Changes to a minibinder against an Acidobacteriota acyl carrier protein

Target, acyl carrier protein: METCVADDLTQDVIAVIAREQRLPADSISPDATFEELKIDSLDGVNIVFALEEKYNLTIPDEVAREMKSVRQVVDALRKQLSTPSPSPSPASA

Starting binder, 88 residues: PYYYYYILYLIYKIKIKIINIRRRYRRRKGQGGGQELLRLAERYMNRARWIVELYERNPSASLEKFARVLERLLRLIERRVAELEAAA

Folding the sequences together gives this model.
């Protein structure tokens, strides 16, 4: 059902990676791997911590160790940001 | 040179923060926050170990980058502890 994978969370993650790695945000694909972006293991840890700081949450260690792409980061954050009672979007004027 | 001593200092401070979290767990054991504090302490210990493992696997990696990652971990720990103390 998803035809476009880029959303607000994906764009926020890309912006964080761009800032931390000093890359243009437009150059980061939502499907890019850390290997393709030349992001080493310490860079990956830094990105995880920057996201935890931004969203004020903690990503489980087993998930953080396995994150090797932008999409995996987004998926992990989406799970952590999901609440038991998600609110419907009320504004569409 | 100077980054080695700074890194050791950062690791020490992180360990002290984790010990303090565990001490608070024991004081709050009969309250709803005790299990979360224990899980938090375990998580941060594993993260410190993870950062050390990455350095050990690539000891030619930038010591400056290593220190910055440890500094960020310490800030995250301090922030989370303060939030838990404010919620109590």
């Amino acid at each position: 059902m998803e035809t476009c994978v880029a959303d607000d969370l994906t764009q926020d993650v890309i912006a964080v990676i761009a800032r931390e790695q000093r890359l243009p945000a437009d150059s980061i694909s939502p499907d890019a791997t850390f290997e393709e972006l030349k992001i080493d293991s310490l860079d990956g840890v830094n990105i995880v911590f920057a996201l935890e700081e931004k969203y004020n949450l903690t990503i489980p260690d087993e998930v953080a160790r396995e994150m090797k792409s932008v999409r995996q980061v987004v998926d992990a954050l989406r799970k952590q940001l999901s609440t038991p009672s998600p609110s419907p979007s009320p504004a569409s004027a | 040179p100077y980054y080695y001593y700074y890194i050791l200092y950062l690791i020490y401070k992180i360990k002290i923060k984790i010990i303090n979290i565990r001490r608070r767990y024991r004081r709050r054991k009969g309250q709803g926050g005790g299990q979360e504090l224990l899980r938090l302490a375990e998580r941060y210990m594993n993260r410190a170990r993870w950062i050390v493992e990455l350095y050990e696997r690539n000891p030619s990696a930038s010591l400056e980058k290593f220190a910055r990652v440890l500094e960020r971990l310490l800030r995250l720990i301090e922030r989370r502890v303060a939030e838990l103390e404010a919620a109590a």

The site comprised a helical stretch of the target from Ser41 to Glu53, the loop from Asn56 to Pro60, and helical Asp61, Ala64 and Arg65. Target Leu42, Val45 and Phe49 offered a hydrophobic surface bordered by acidic residues, which the binder covered with its helices 2 and 3. All structures and binding outcomes here were computed, and none was checked by experiment.

1. p.Arg47Tyr/p.Arg72Tyr/p.Arg80Tyr: a worse binder, by prediction. In the starting design, Arg47 on helix 2 had formed salt bridges with target Glu52 and Asp61. On helix 3, Arg72 had paired with target Glu20, and Arg80 had hydrogen-bonded to the target loop. The variant could not be placed reliably on the target. Neutral tyrosines probably suited this acidic surface poorly, though no single change could be blamed.

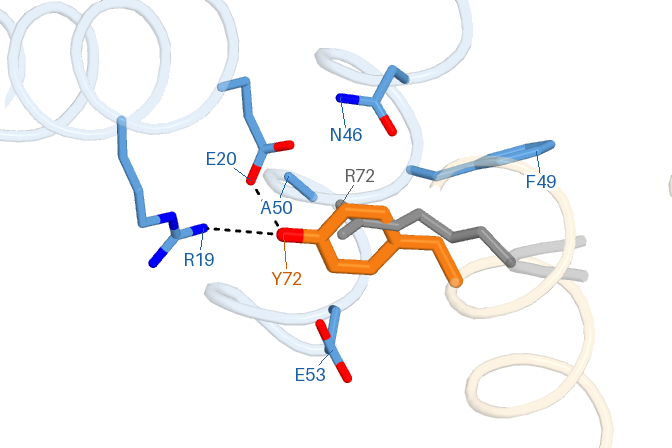
Binder p.Arg72Tyr near target Glu20, Phe49 and Glu53, with the old side chain gray, the new one orange and target residues blue. Each close-up shows one of several predicted models, with close polar atoms joined by dashes; some don't hold up in repeat predictions, and the text doesn't count them.

2. Against the target, the p.Ala61Phe variant was predicted to perform on par with the current lead, still the starting design. This binder loop position went from grazing target Leu42 to packing against both it and Asp40. Contacts elsewhere slipped, including binder Val69 on target Phe49, which may have offset the added surface. The change was not kept.

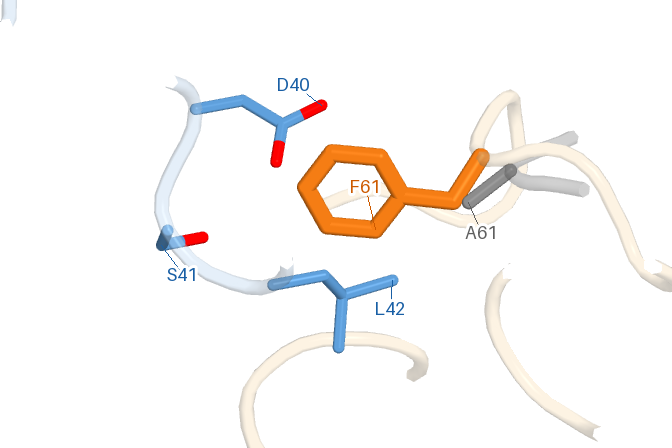
Binder p.Ala61Phe beside target Asp40, Ser41 and Leu42.

3. For p.Ile51Asn/p.Ala61Leu/p.Leu73Asp, the computed effect on binding was strongly unfavorable. Binder Ile51 and Leu73 had both rested on target Phe49, from helices 2 and 3 respectively, and no dependable bound arrangement emerged without them. Burying an amide and a carboxylate against an aromatic ring was the likely cost, although the loop leucine was not tested separately.

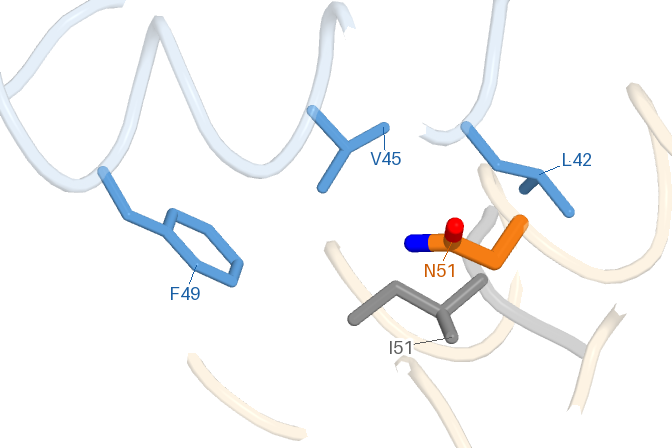
Binder p.Ile51Asn with target Leu42, Val45 and Phe49.

4. Put simply, p.Ile19Asn/p.Arg43His/p.Val52Ala was expected to make the binder stick about as before. His43 on helix 2 lay against target Thr58 as the arginine had, suggesting that this contact did not need a long, charged side chain. Binder positions 19 and 52 stayed clear of the target. The starting design remained the lead.

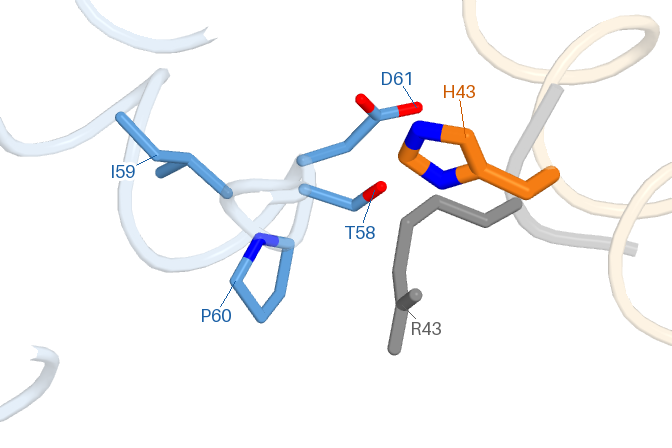
Binder p.Arg43His beside the target stretch from Thr58 to Asp61.

5. It seemed that p.Arg72Asn left predicted affinity lower. The shorter side chain hydrogen-bonded to target Asn46 and still touched Phe49, but gave up the salt bridge to Glu20 and the packing on Ala50. In this background, those losses apparently outweighed the new bond and a salt bridge gained between binder Arg79 and target Glu53.

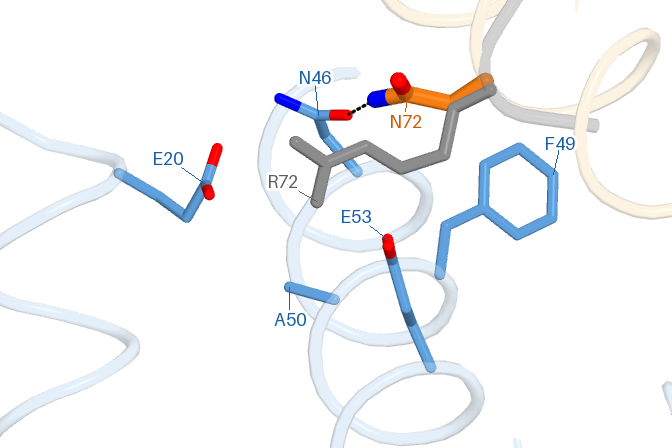
Binder p.Arg72Asn among target Glu20, Asn46, Phe49, Ala50 and Glu53.

6. p.Phe66Gln/p.Arg72Asn/p.Glu83Gln: weaker modelled binding than the current lead. Asn72 made the same trade as in variant 5. Further along helix 3, Gln83 dropped the glutamate's hydrogen bond to target Asn56, while binder position 66 only brushed target Leu42 with either side chain. The added glutamines did not rescue the asparagine.

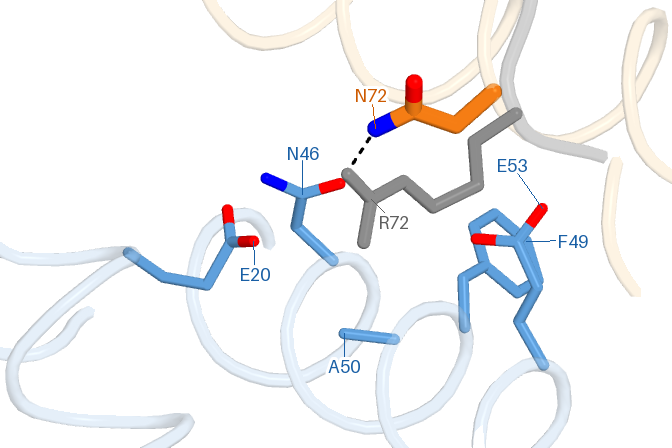
Binder p.Arg72Asn with target Glu20, Asn46 and Phe49 among the residues drawn.

7. The p.Arg43His/p.Tyr44Trp/p.Glu83Gln variant performed better than the current lead in the prediction. The changed residues explained little: His43 stayed on target Thr58, Trp44 made no lasting contact, and Gln83 merely skimmed target Asn56. Nearby, binder Arg47 gained a backbone hydrogen bond with target Asp61 and binder Trp50 packed against that same residue, while binder Glu53 lost its salt bridge to target Arg65. Helix 2 may have settled differently. All three changes were carried forward.

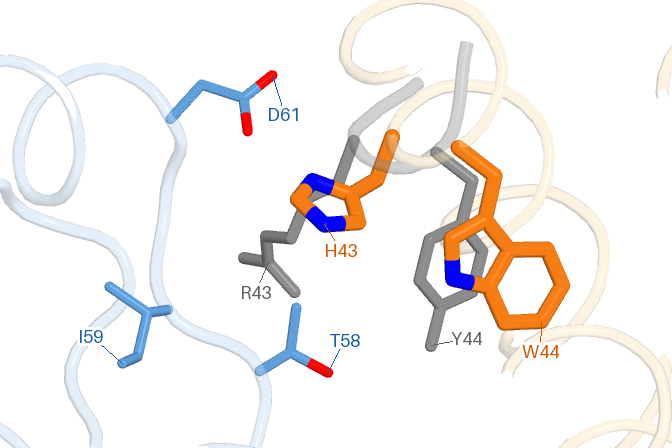
Binder p.Arg43His/p.Tyr44Trp near target Thr58, Ile59 and Asp61.

8. The predicted effect of p.Val69Thr/p.Arg72Asn/p.Arg79Lys on binding was favorable. On helix 3, Thr69 kept the valine's packing on target Leu42 and Val45, and its hydroxyl allowed a hydrogen bond to Asn46. Asn72 also bonded to target Asn46, as the arginine had in this lead, but lost the salt bridges to Glu20 and Glu53. Lys79 paired with target Glu53, which Arg79 had hardly reached. Since Asn72 had fared worse in variants 5 and 6, its value probably depended on these partners or on the changes from variant 7. This variant became the current lead.

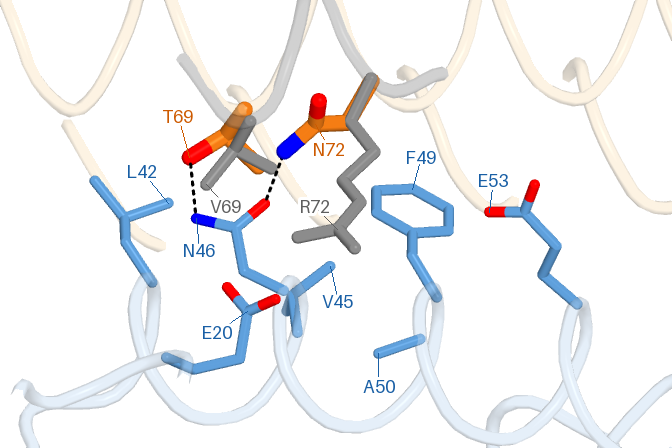
Binder p.Val69Thr/p.Arg72Asn facing target Leu42, Val45, Asn46, Phe49 and Glu53.

9. In short, p.Trp50Phe made the binder stick less tightly in the model. From helix 2, the tryptophan had spanned target Val45, Asp61, Ala64 and Arg65. The smaller ring reached only Val45 and Arg65, and binder Arg47 stopped packing on target Asp61. The position appeared to need the breadth of an indole as well as aromatic character.

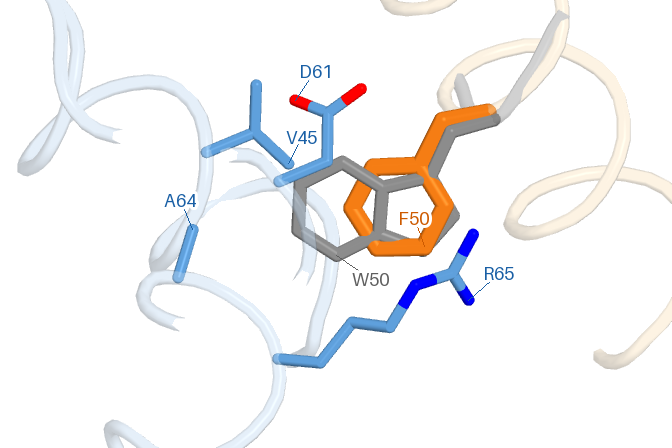
Binder p.Trp50Phe against target Val45, Asp61, Ala64 and Arg65.

10. It appeared that p.Ile51Ala left computed affinity far lower. The isoleucine had packed on target Val45 and Phe49, whereas alanine scarcely touched even Leu42. Binder Lys79 also lost its salt bridge to target Glu53. The truncation probably left a gap at the hydrophobic center, consistent with variant 3, in which this isoleucine was also replaced.

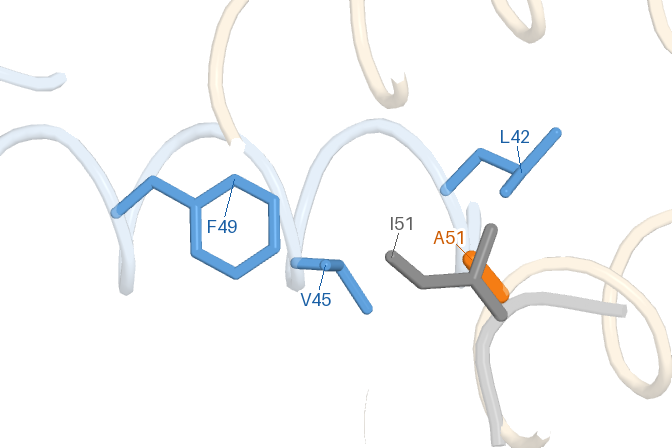
Binder p.Ile51Ala opposite target Leu42, Val45 and Phe49.

11. p.Leu73Ala: a poorer binder, as modelled. Alanine still contacted target Phe49, so the contacts alone did not explain the decline. A methyl group presumably covered less of the ring than leucine had.

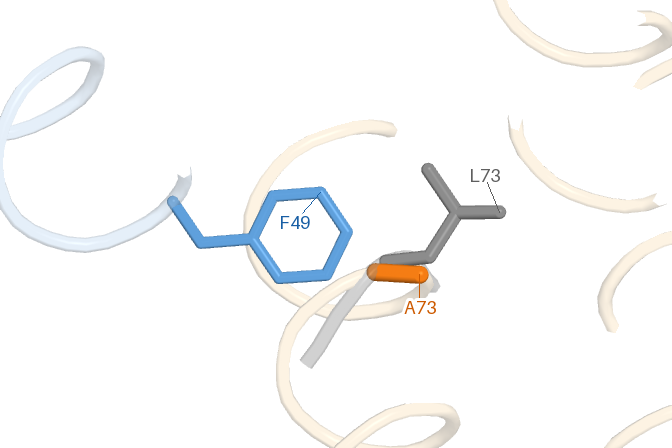
Binder p.Leu73Ala next to target Phe49.

12. The p.Pro1Ser/p.Arg39Glu/p.Leu73Ile variant was predicted to perform worse than the current lead. Ile73 remained on target Phe49, and binder positions 1 and 39 made no stable contact before or after. Isoleucine's branching close to the backbone may have fitted less well, or Glu39 may have been unwelcome near an acidic target. These possibilities were not separated.

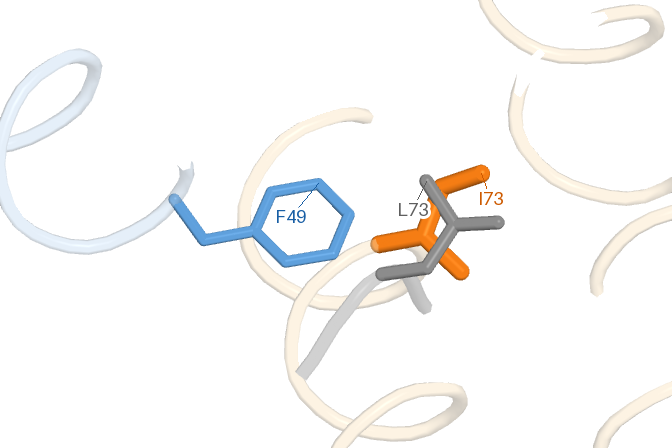
Binder p.Leu73Ile next to target Phe49.

13. For p.Leu54Ala/p.Arg75Tyr/p.Gln83Ile, the modelled effect on binding was unfavorable. Ala54 on helix 2 still met target Ser41 and Leu42, with less bulk. On helix 3, Tyr75 lost the arginine's salt bridge to target Glu53, and Ile83 was out of contact. Binder Arg47 and Trp50 also ceased packing on target Asp61. Thinner packing and the lost charge could each have contributed.

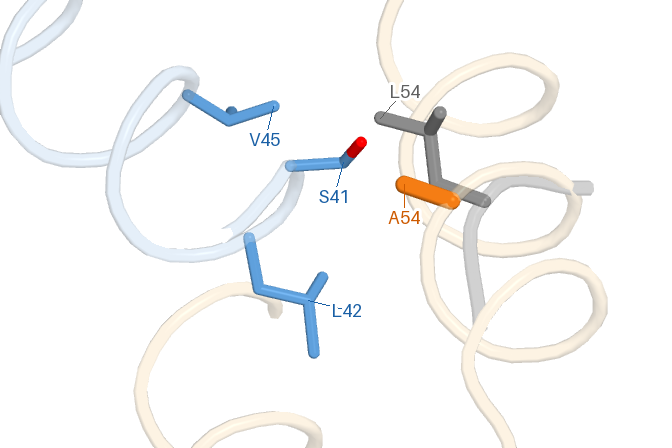
Binder p.Leu54Ala beside target Ser41, Leu42 and Val45.

14. Put plainly, p.Thr69Ile/p.Asn72Asp/p.Arg80Glu was expected to make the binder stick far less tightly. Ile69 and Asp72 both packed on target Phe49, but neither hydrogen-bonded to Asn46. Arg80 had bonded to target Asn56, Thr58 and the backbone of Glu52 and Leu57, whereas Glu80 only grazed the loop. A carboxylate cannot donate hydrogen bonds to backbone carbonyls, and the added negative charge probably compounded these losses.

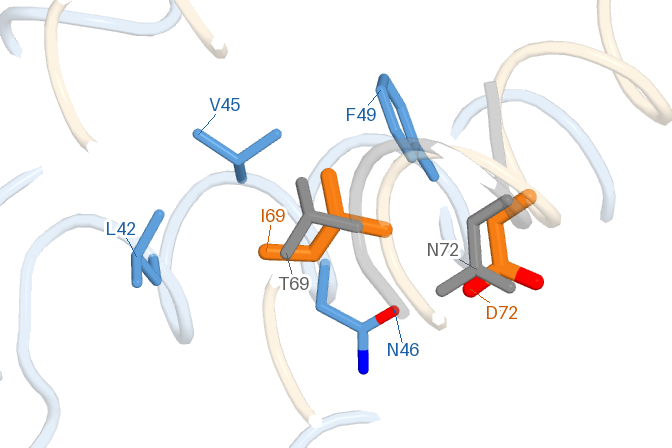
Binder p.Thr69Ile/p.Asn72Asp facing target Leu42, Val45, Asn46 and Phe49.

15. It seemed that p.Pro1Ser left predicted affinity higher. Neither residue at the binder's N-terminus held any contact with the target, and the only difference noted was that binder Arg47 no longer packed on target Asp61. The contacts did not account for the gain. The result did suggest that the decline in variant 12 came from its other changes. Ser1 joined the current lead.

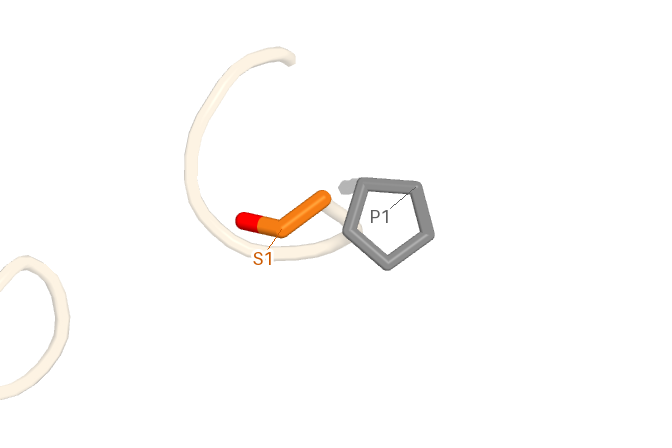
Binder p.Pro1Ser, with no target residue near enough to be drawn.

16. p.Gly32Glu/p.Gln35Glu/p.Asn58Asp: no clear change in predicted binding. Binder positions 32 and 58 lay in loops and position 35 on helix 2, all without sustained target contact before or after. Extra negative charge appeared to be tolerated at these sites away from the interface. The changes were not kept.

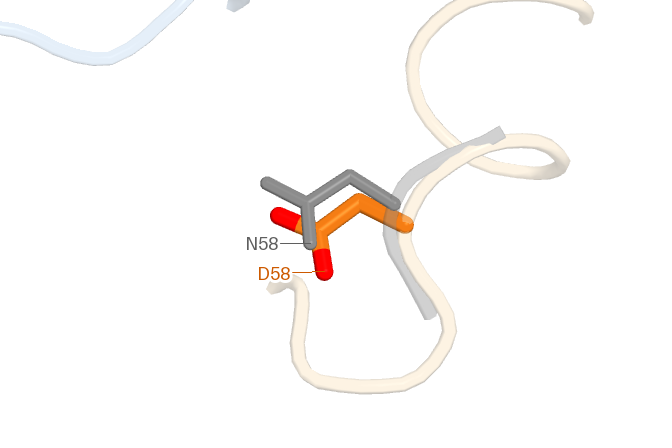
Binder p.Asn58Asp, with no target residue within drawing range.

The best design overall was variant 15, which carried p.Pro1Ser/p.Arg43His/p.Tyr44Trp/p.Val69Thr/p.Arg72Asn/p.Arg79Lys/p.Glu83Gln. It was predicted to bind far better than the starting design, with a confidently modelled interface.

Final binder: SYYYYYILYLIYKIKIKIINIRRRYRRRKGQGGGQELLRLAEHWMNRARWIVELYERNPSASLEKFARTLENLLRLIEKRVAQLEAAA

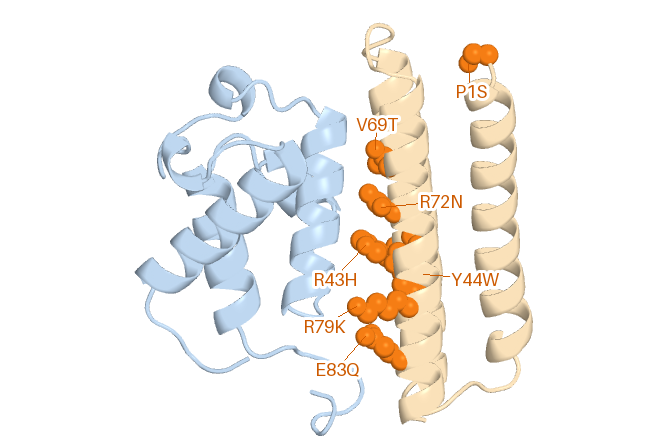
The whole final complex, with the target pale blue, the binder pale orange and side chains differing from the start as orange spheres.

The predictions favored full hydrophobic coverage of target Val45 and Phe49 and the neighboring Ala64. The clearest evidence came from single changes in the binder: position 51 preferred isoleucine, position 50 tryptophan and position 73 leucine over smaller replacements. Binder Leu54 and Leu76 extended this surface over target Leu42 and Phe49, respectively.

Around that center, the favored design placed hydrogen-bonding Thr69 and Asn72 against target Asn46, although Asn72 did well only in combination. Its basic residues met the target's acids: binder Arg47 with Glu52 and Asp61, Lys65 with Asp40 and Asp43, and Lys79 with Glu53. Binder Arg80 hydrogen-bonded to target Thr58, against which binder position 43 accepted either histidine or arginine. The predictions disfavored shrinking the central hydrophobic residues, and they disfavored combinations that made those residues polar or replaced the arginines at 47, 75 or 80 with tyrosine or glutamate.